User: The target is a HEPN domain-containing protein from Bacillota.

Target sequence: MGRRRDRSGDSRRYYDWLANAKEDLDAAEILLDSDSTLNACAFHCQQCAEKALKGYVLFKTHQHLDGHNLAWLCRQAMKIDRRFSEWLDESVILNRYYIETRYPADIPLNLDYKTVNRAYDMARSMYRFICDEVYENSDTED

Starting minibinder: SSLLEEYSEKIREAARRGDYEEAKRLFDEYLAKGGDFYDIAEAAFDFHEEYYEAGDEEFAKVFYYLRVVLENMR

Modelled complex:
Amino acid sequence: MGRRRDRSGDSRRYYDWLANAKEDLDAAEILLDSDSTLNACAFHCQQCAEKALKGYVLFKTHQHLDGHNLAWLCRQAMKIDRRFSEWLDESVILNRYYIETRYPADIPLNLDYKTVNRAYDMARSMYRFICDEVYENSDTED
Amino acid sequence: SSLLEEYSEKIREAARRGDYEEAKRLFDEYLAKGGDFYDIAEAAFDFHEEYYEAGDEEFAKVFYYLRVVLENMR
Repeated sequence: MGRRRDRSGDSRRYYDWLANAKEDLDAAEILLDSDSTLNACAFHCQQCAEKALKGYVLFKTHQHLDGHNLAWLCRQAMKIDRRFSEWLDESVILNRYYIETRYPADIPLNLDYKTVNRAYDMARSMYRFICDEVYENSDTED
Repeated sequence: SSLLEEYSEKIREAARRGDYEEAKRLFDEYLAKGGDFYDIAEAAFDFHEEYYEAGDEEFAKVFYYLRVVLENMR
């Protein structure tokens, strides 16, 4: 009896990835309101961008990308549409937030509102751009 | 690329020793030789993920490689 090889926990549907990215973006928006949650906000900004990029590439190429390297994910999207270069520098920066906000470390993570709001603006603008590209094209292709 | 592979390995080795100054020198040399910044920024992140799974007692040292990358974003 042959079973299809599915990656456990990963959806084959691009819109599941974009829905999950939206949940991270909504969480980040709430968490931005308090100094005590700025580290968590930054983490969710990174998660939003990661999931949005994975959904975008899945939509355009049917390839499921793995991992958490946001700079790499952004460069994969750039192979499809060079406008993603707009977010490449912030993708490198957000990699730090994925690492340092998950686990306490001796190295200080000096996140203030201005820094985290910049991460939030990046995640929101990328998410909106991806949704515009996916759903406008999806509407015309369907 | 072979340039990326050579310099990333040397920088990782310097970072494991806690030698930030050598890691920075190697990073600058890599760029001077025409190395791509985003290639080595990706490698720095991958090093952290790999090293983090190895143990906590060396955690601070893994950031020397990532620190060099992030300081050059300015």

Model: All structures and binding effects here are computed predictions, not measurements.

User: Rate Y to Q at position 38 of the binder for its effect on binding.

Model: Harmful, by prediction. The binder's Y38 rests against target R75, L88 and V92 and hydrogen-bonds to D89. With glutamine, no reliable binding pose emerges, perhaps because an amide cannot replace the ring's broad surface. The starting design remains the parent, the best so far and the base for the next swap.

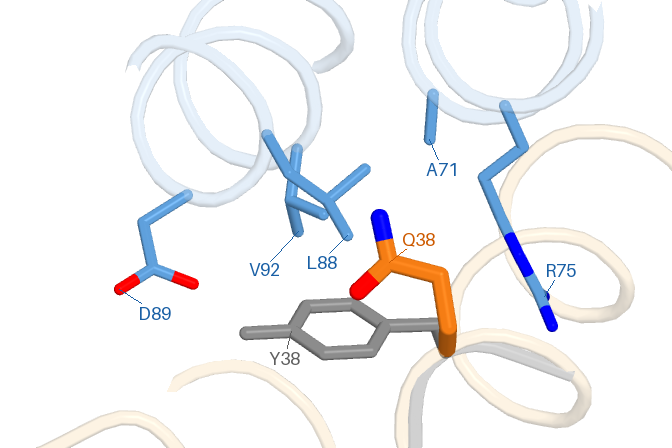
Y (gray) to Q (orange) at position 38, overlaid on the parent's pose, with target R75, L88, D89 and V92 in blue. Only one of the repeated predictions is pictured each time, with dashes for its possible hydrogen bonds; the description keeps to bonds found in a majority of the models.

User: Would F to S at position 45 disrupt binding to the target?

Model: Yes, predicted binding is disrupted. The binder's F45 touches target H68, N69, N95, Y98 and I99. Serine is probably too small and polar to fill that space, and the variant cannot be placed with confidence.

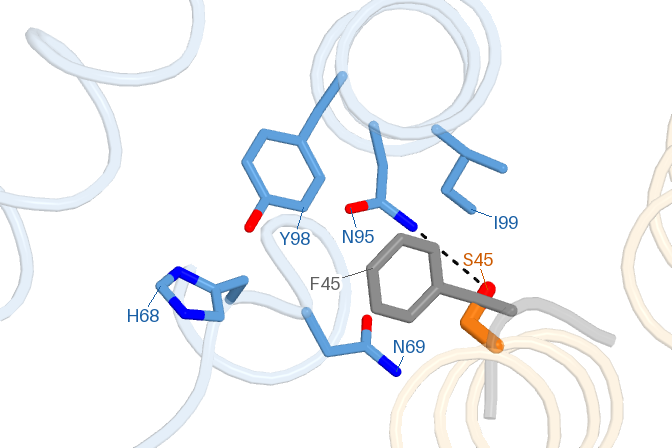
F to S at position 45, with target H68, N69, N95, Y98 and I99.

User: Can you tell me whether Y to S at position 52 damages the interface?

Model: Yes, binding is expected to suffer. The binder's Y52 lies against target Y103, in a loop. The serine variant's pose is uncertain, plausibly for want of that aromatic contact.

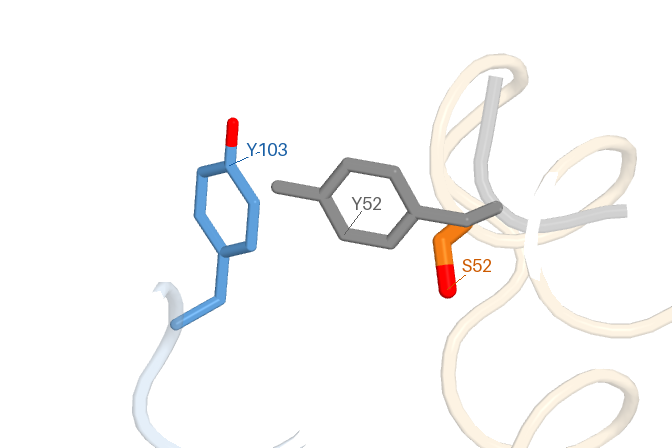
Y to S at position 52, overlaid on the parent's pose, with target Y103.

User: Rate F to A at position 59: helps, hurts, or neutral?

Model: Helps, as modelled, and this becomes the parent. Neither residue, on the binder's fourth helix, holds a steady target contact, so the effect looks indirect. Binder F37, Y64 and Y65 gain contacts with target V92, Y103 and I107, respectively. Meanwhile, target R75 loses its salt bridge to binder D36, and target I99 loses touch with binder F45 and H48.

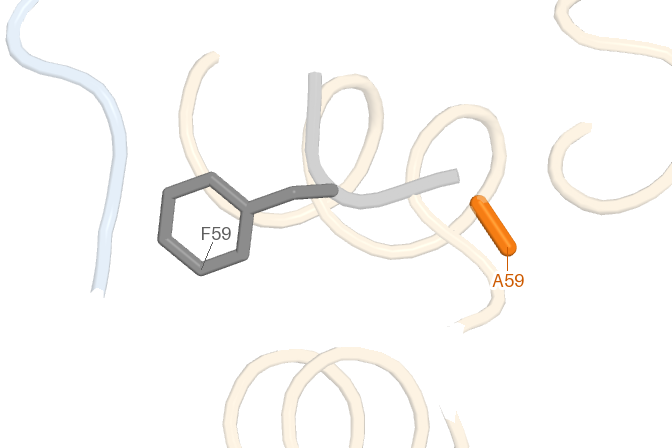
F to A at position 59, the old binder overlaid on the new pose, with no target residue near enough to draw.

User: Would E to I at position 71 make a stronger or a weaker candidate?

Model: Weaker, the prediction suggests. The binder's E71, on the fourth helix, meets target V92, I93, N95 and R96 and hydrogen-bonds to the R96 backbone. Isoleucine keeps only the packing with I93 and R96, and binder R74 loses target I93. A bulky, branched side chain may fit poorly here.

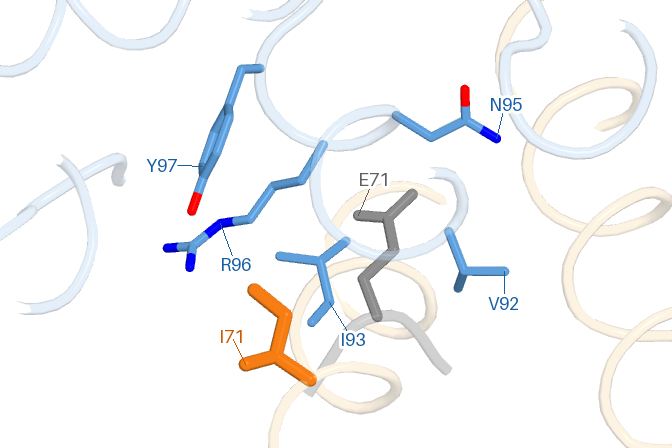
E to I at position 71, with target V92, I93, N95 and R96.

User: Is binding gained or reduced with N to W at position 72?

Model: Sharply reduced, in the prediction. The binder's N72 only grazes target R96, yet tryptophan leaves no dependable pose. The large ring may crowd its surroundings, though the contacts do not establish that.

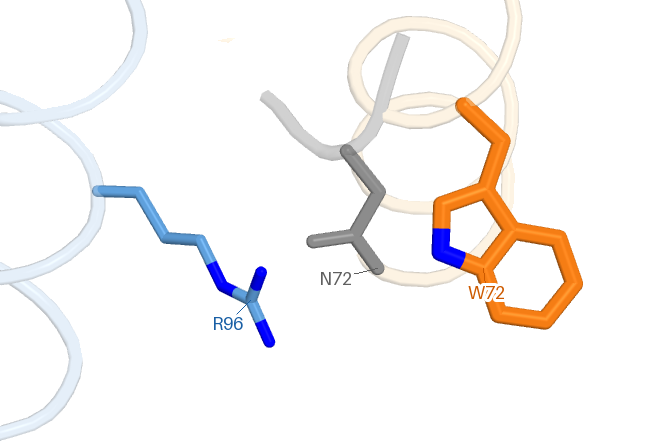
N to W at position 72, with target R96.

User: Rate Y to W at position 52 as a modification to the binder.

Model: Neutral for predicted binding, so the parent keeps tyrosine. In this parent, Y52 leans on target R102, while tryptophan leans on target Y103. Either aromatic side chain seems able to cover this loop.

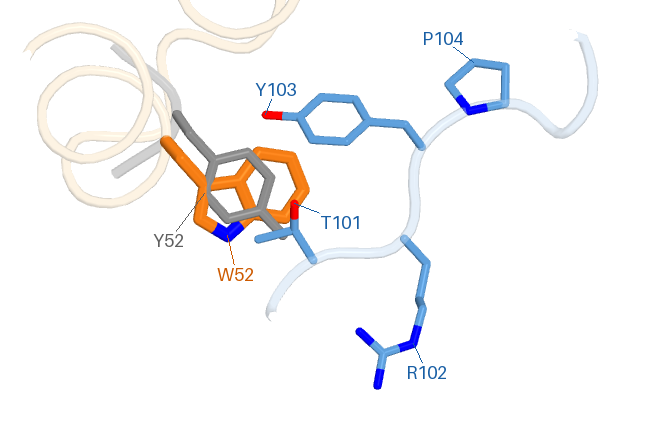
Y to W at position 52, with target T101, R102, Y103 and P104.

User: Would A to P at position 41 disrupt binding?

Model: Yes, modelled binding is severely disrupted. The binder's A41 sits against target V92, and the proline variant has no trustworthy pose. Proline lacks the backbone NH that a helix needs, so it probably distorts the third helix, which also carries Y38 and F45.

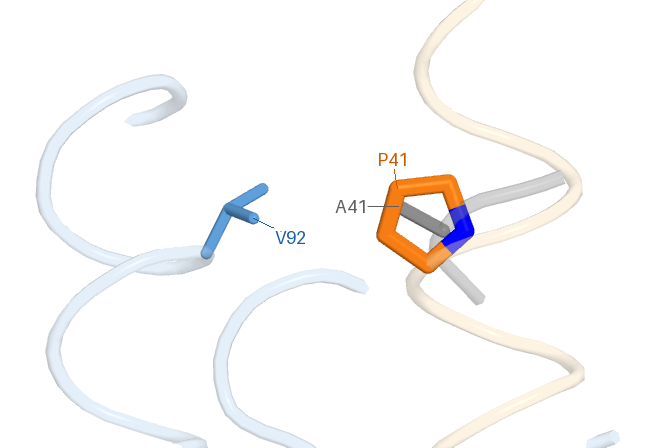
A to P at position 41, with target V92.

User: Can you tell me whether E to A at position 71 damages the interface?

Model: No, it is predicted to benefit binding greatly, and this becomes the parent. Of glutamate's contacts, alanine keeps only the packing against target R96. Elsewhere, binder D36 regains its salt bridge to target R75 and binder Y52 adds a backbone hydrogen bond to target R102, though binder Y64 loses target Y103. Given the isoleucine trial, small size seems to be what lets the helix settle.

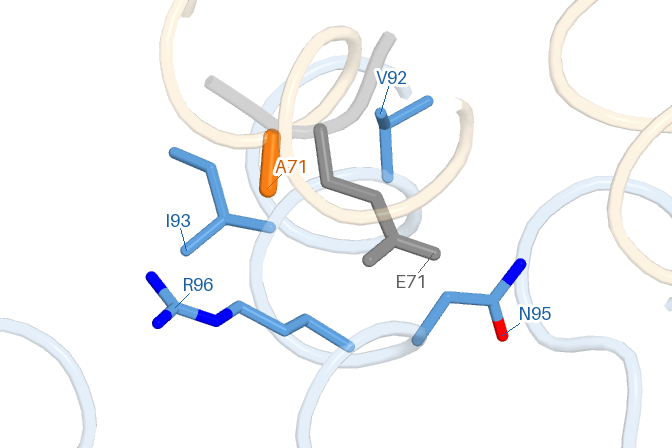
E to A at position 71, with target V92, I93, N95 and R96.

User: Rate D to E at position 39: helps, hurts, or neutral?

Model: Hurts, by prediction. Both acids form a salt bridge from the third helix to target R75. Binder Y38 loses its backbone hydrogen bond to that arginine, while binder E53 gains a salt bridge to target R102. This exchange does not clearly explain the decline.

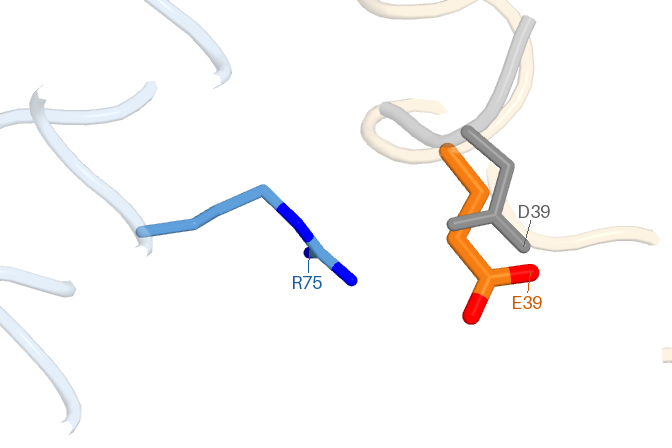
D to E at position 39, with target R75.

User: Would D to T at position 39 make a stronger or a weaker candidate?

Model: Weaker, as computed. Threonine replaces the salt bridge to target R75 with a hydrogen bond. Binder Y38 and Y52 lose their backbone hydrogen bonds to target R75 and R102, and Y52 also leaves target E100, so the cost may be spread across the interface.

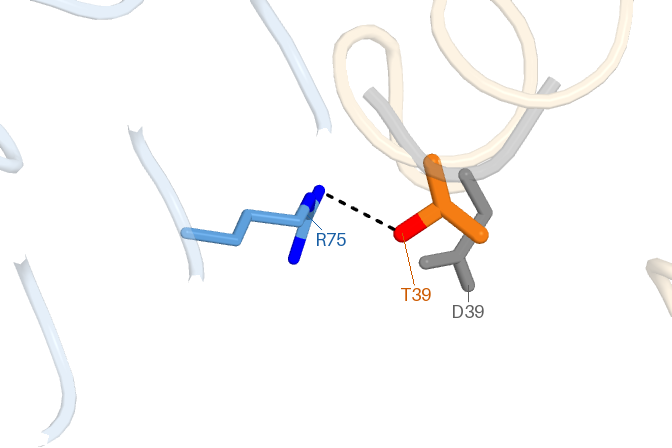
D to T at position 39, with target R75.

User: Is binding gained or reduced with Y to N at position 38?

Model: Greatly reduced, in the prediction. The parent's Y38 covers target L88, D89 and V92, with a hydrogen bond to D89 and a backbone one to R75. Asparagine, like glutamine, yields no convincing pose, again suggesting that the ring matters.

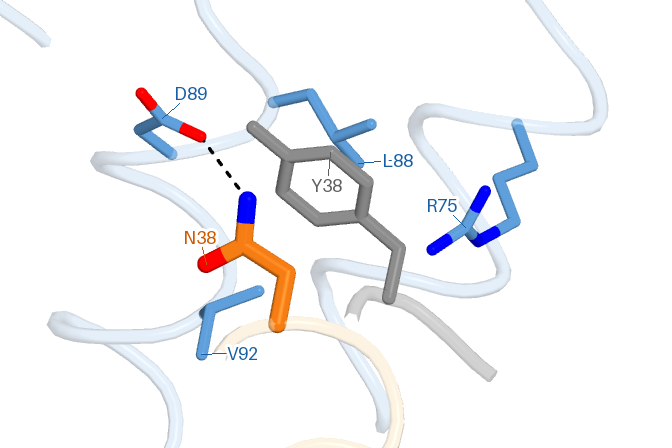
Y to N at position 38, with target R75, L88, D89 and V92.

User: Rate E to D at position 42 for its effect on binding.

Model: Very harmful, as modelled. Aspartate keeps the contact with target W72 and the salt bridge to R75, but drops the backbone hydrogen bond to N69. Binder Y38 shifts its packing from target D89 to R75, binder A41 loses target V92, and binder Y52 loses a backbone hydrogen bond to target R102. The shorter acid may pull the third helix out of place.

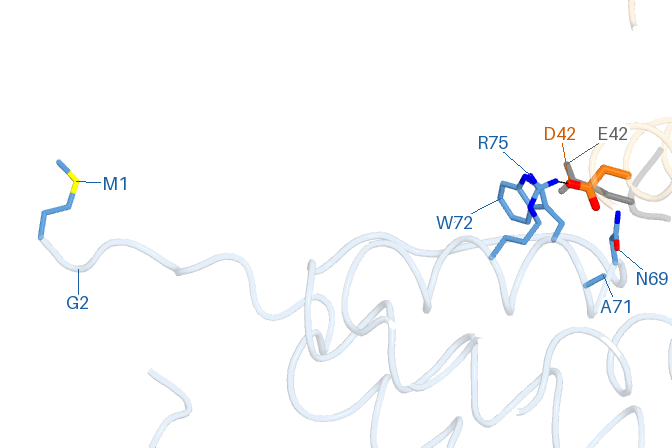
E to D at position 42, with target N69, A71, W72 and R75.

User: Would Y to E at position 52 disrupt binding?

Model: Yes, predicted binding is badly disrupted. The parent's Y52 spans target E100, R102 and Y103 and hydrogen-bonds with R102, whereas glutamate offers only a salt bridge to R102. Together with the serine and tryptophan trials, this suggests that the loop favors an aromatic surface over a matching charge.

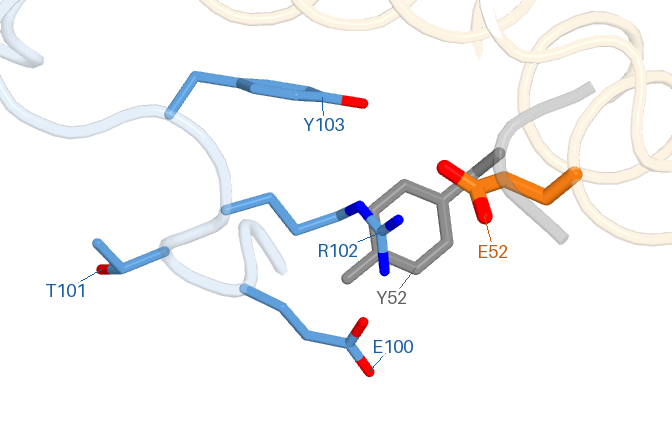
Y to E at position 52, with target E100, T101, R102 and Y103.

User: Can you tell me whether D to L at position 39 damages the interface?

Model: No, binding is expected to hold, and the parent keeps aspartate. Leucine lies against target R75, which loses its salt bridges from binder positions 36 and 39 and its backbone hydrogen bond with binder Y38. New contacts from binder E42 to target A71 and binder K61 to target I107 may compensate. Charge here looks dispensable, though why leucine outdoes glutamate and threonine is unclear.

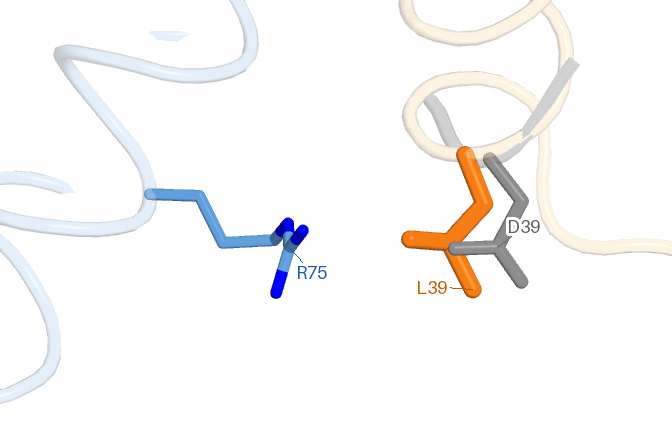
D to L at position 39, with target R75.

User: Rate Y to D at position 38: helps, hurts, or neutral?

Model: Hurts a great deal, by prediction. The variant has no credible pose. Aspartate removes the ring that covers target L88 and V92, and would put a negative charge near target D89, which may repel it.

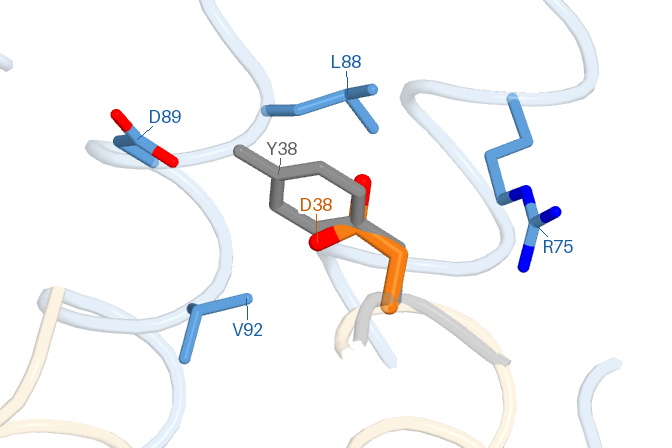
Y to D at position 38, overlaid on the parent's pose, with target R75, L88, D89 and V92.

User: Would F to N at position 37 make a stronger or a weaker candidate?

Model: Weaker, the prediction suggests. The binder's F37, early in the third helix, rests on target V92, while asparagine makes no lasting contact. Polar links from binder D36, Y52 and R67 also disappear. The valine probably prefers a nonpolar partner.

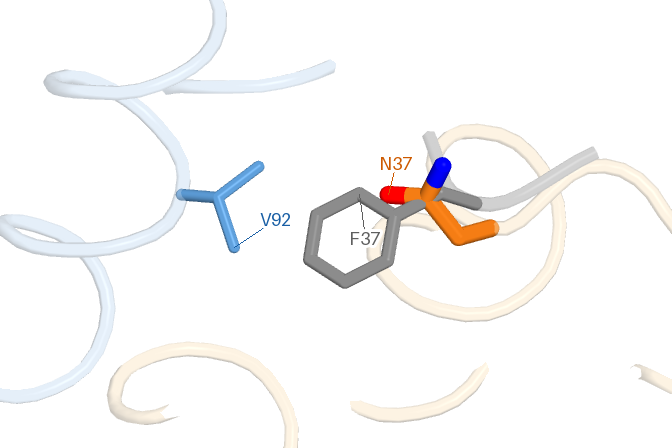
F to N at position 37, with target V92.

User: Is binding gained or reduced with R to V at position 67?

Model: Gained, as computed, and this becomes the parent. The binder's R67, on the fourth helix, hydrogen-bonds to the backbone of target N95 and Y98. Valine instead nestles against target R96 and I99. Binder F45 and H48 regain I99, and binder E49 trades an unfavorable approach to target E100 for a salt bridge with R102, although binder Y52 loses some loop contacts. A compact nonpolar residue may let both helices close around I99.

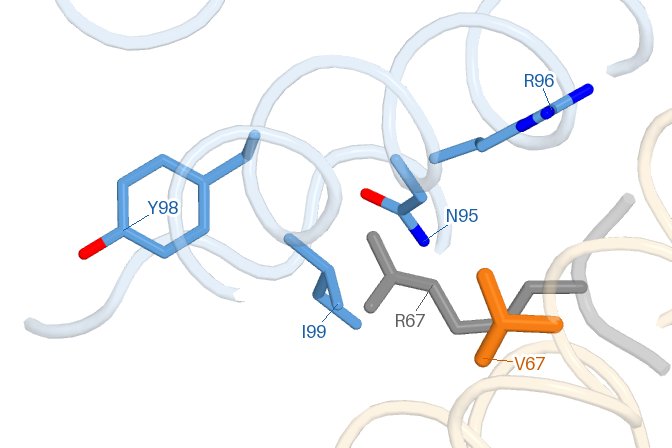
R to V at position 67, with target N95, R96, Y98 and I99.

User: Which design ranks best overall?

Model: The one carrying F to A at position 59, E to A at position 71 and R to V at position 67. Its predicted binding is far better than the starting design's, and its interface is modelled with confidence.

Best sequence: SSLLEEYSEKIREAARRGDYEEAKRLFDEYLAKGGDFYDIAEAAFDFHEEYYEAGDEEAAKVFYYLVVVLANMR

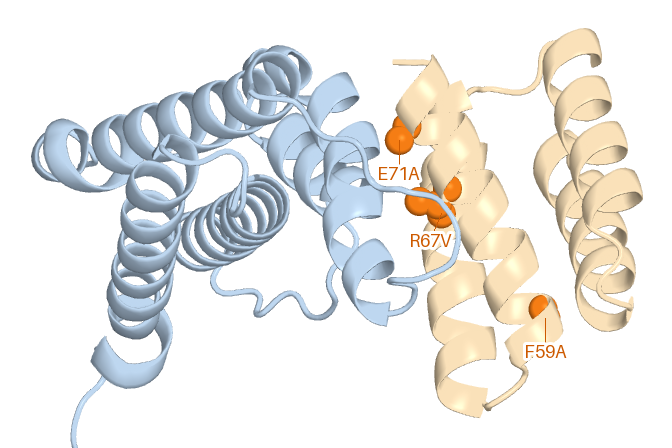
The whole final complex, with the target pale blue, the binder pale orange and the side chains that differ from the start as orange spheres.

User: What does this target want from a binder?

Model: The predictions favor aromatic side chains along the binder's third helix: F37 on target V92, Y38 over target L88, D89 and V92, F45 among target H68, N69, N95, Y98 and I99, and tyrosine or tryptophan at position 52 against the target's R102 and Y103 loop. They also favor glutamate's reach at binder position 42, beside target W72 and R75. At binder position 39, aspartate and leucine fare about equally, and glutamate and threonine fare worse.

On the binder's fourth helix, they favor compact nonpolar residues: V67 against target R96 and I99, A71 against target I93 and R96, and A59 away from the interface.

They argue against replacing the binder's interface aromatics with polar or acidic residues, shortening E42, or placing proline at position 41, isoleucine at 71 or tryptophan at 72.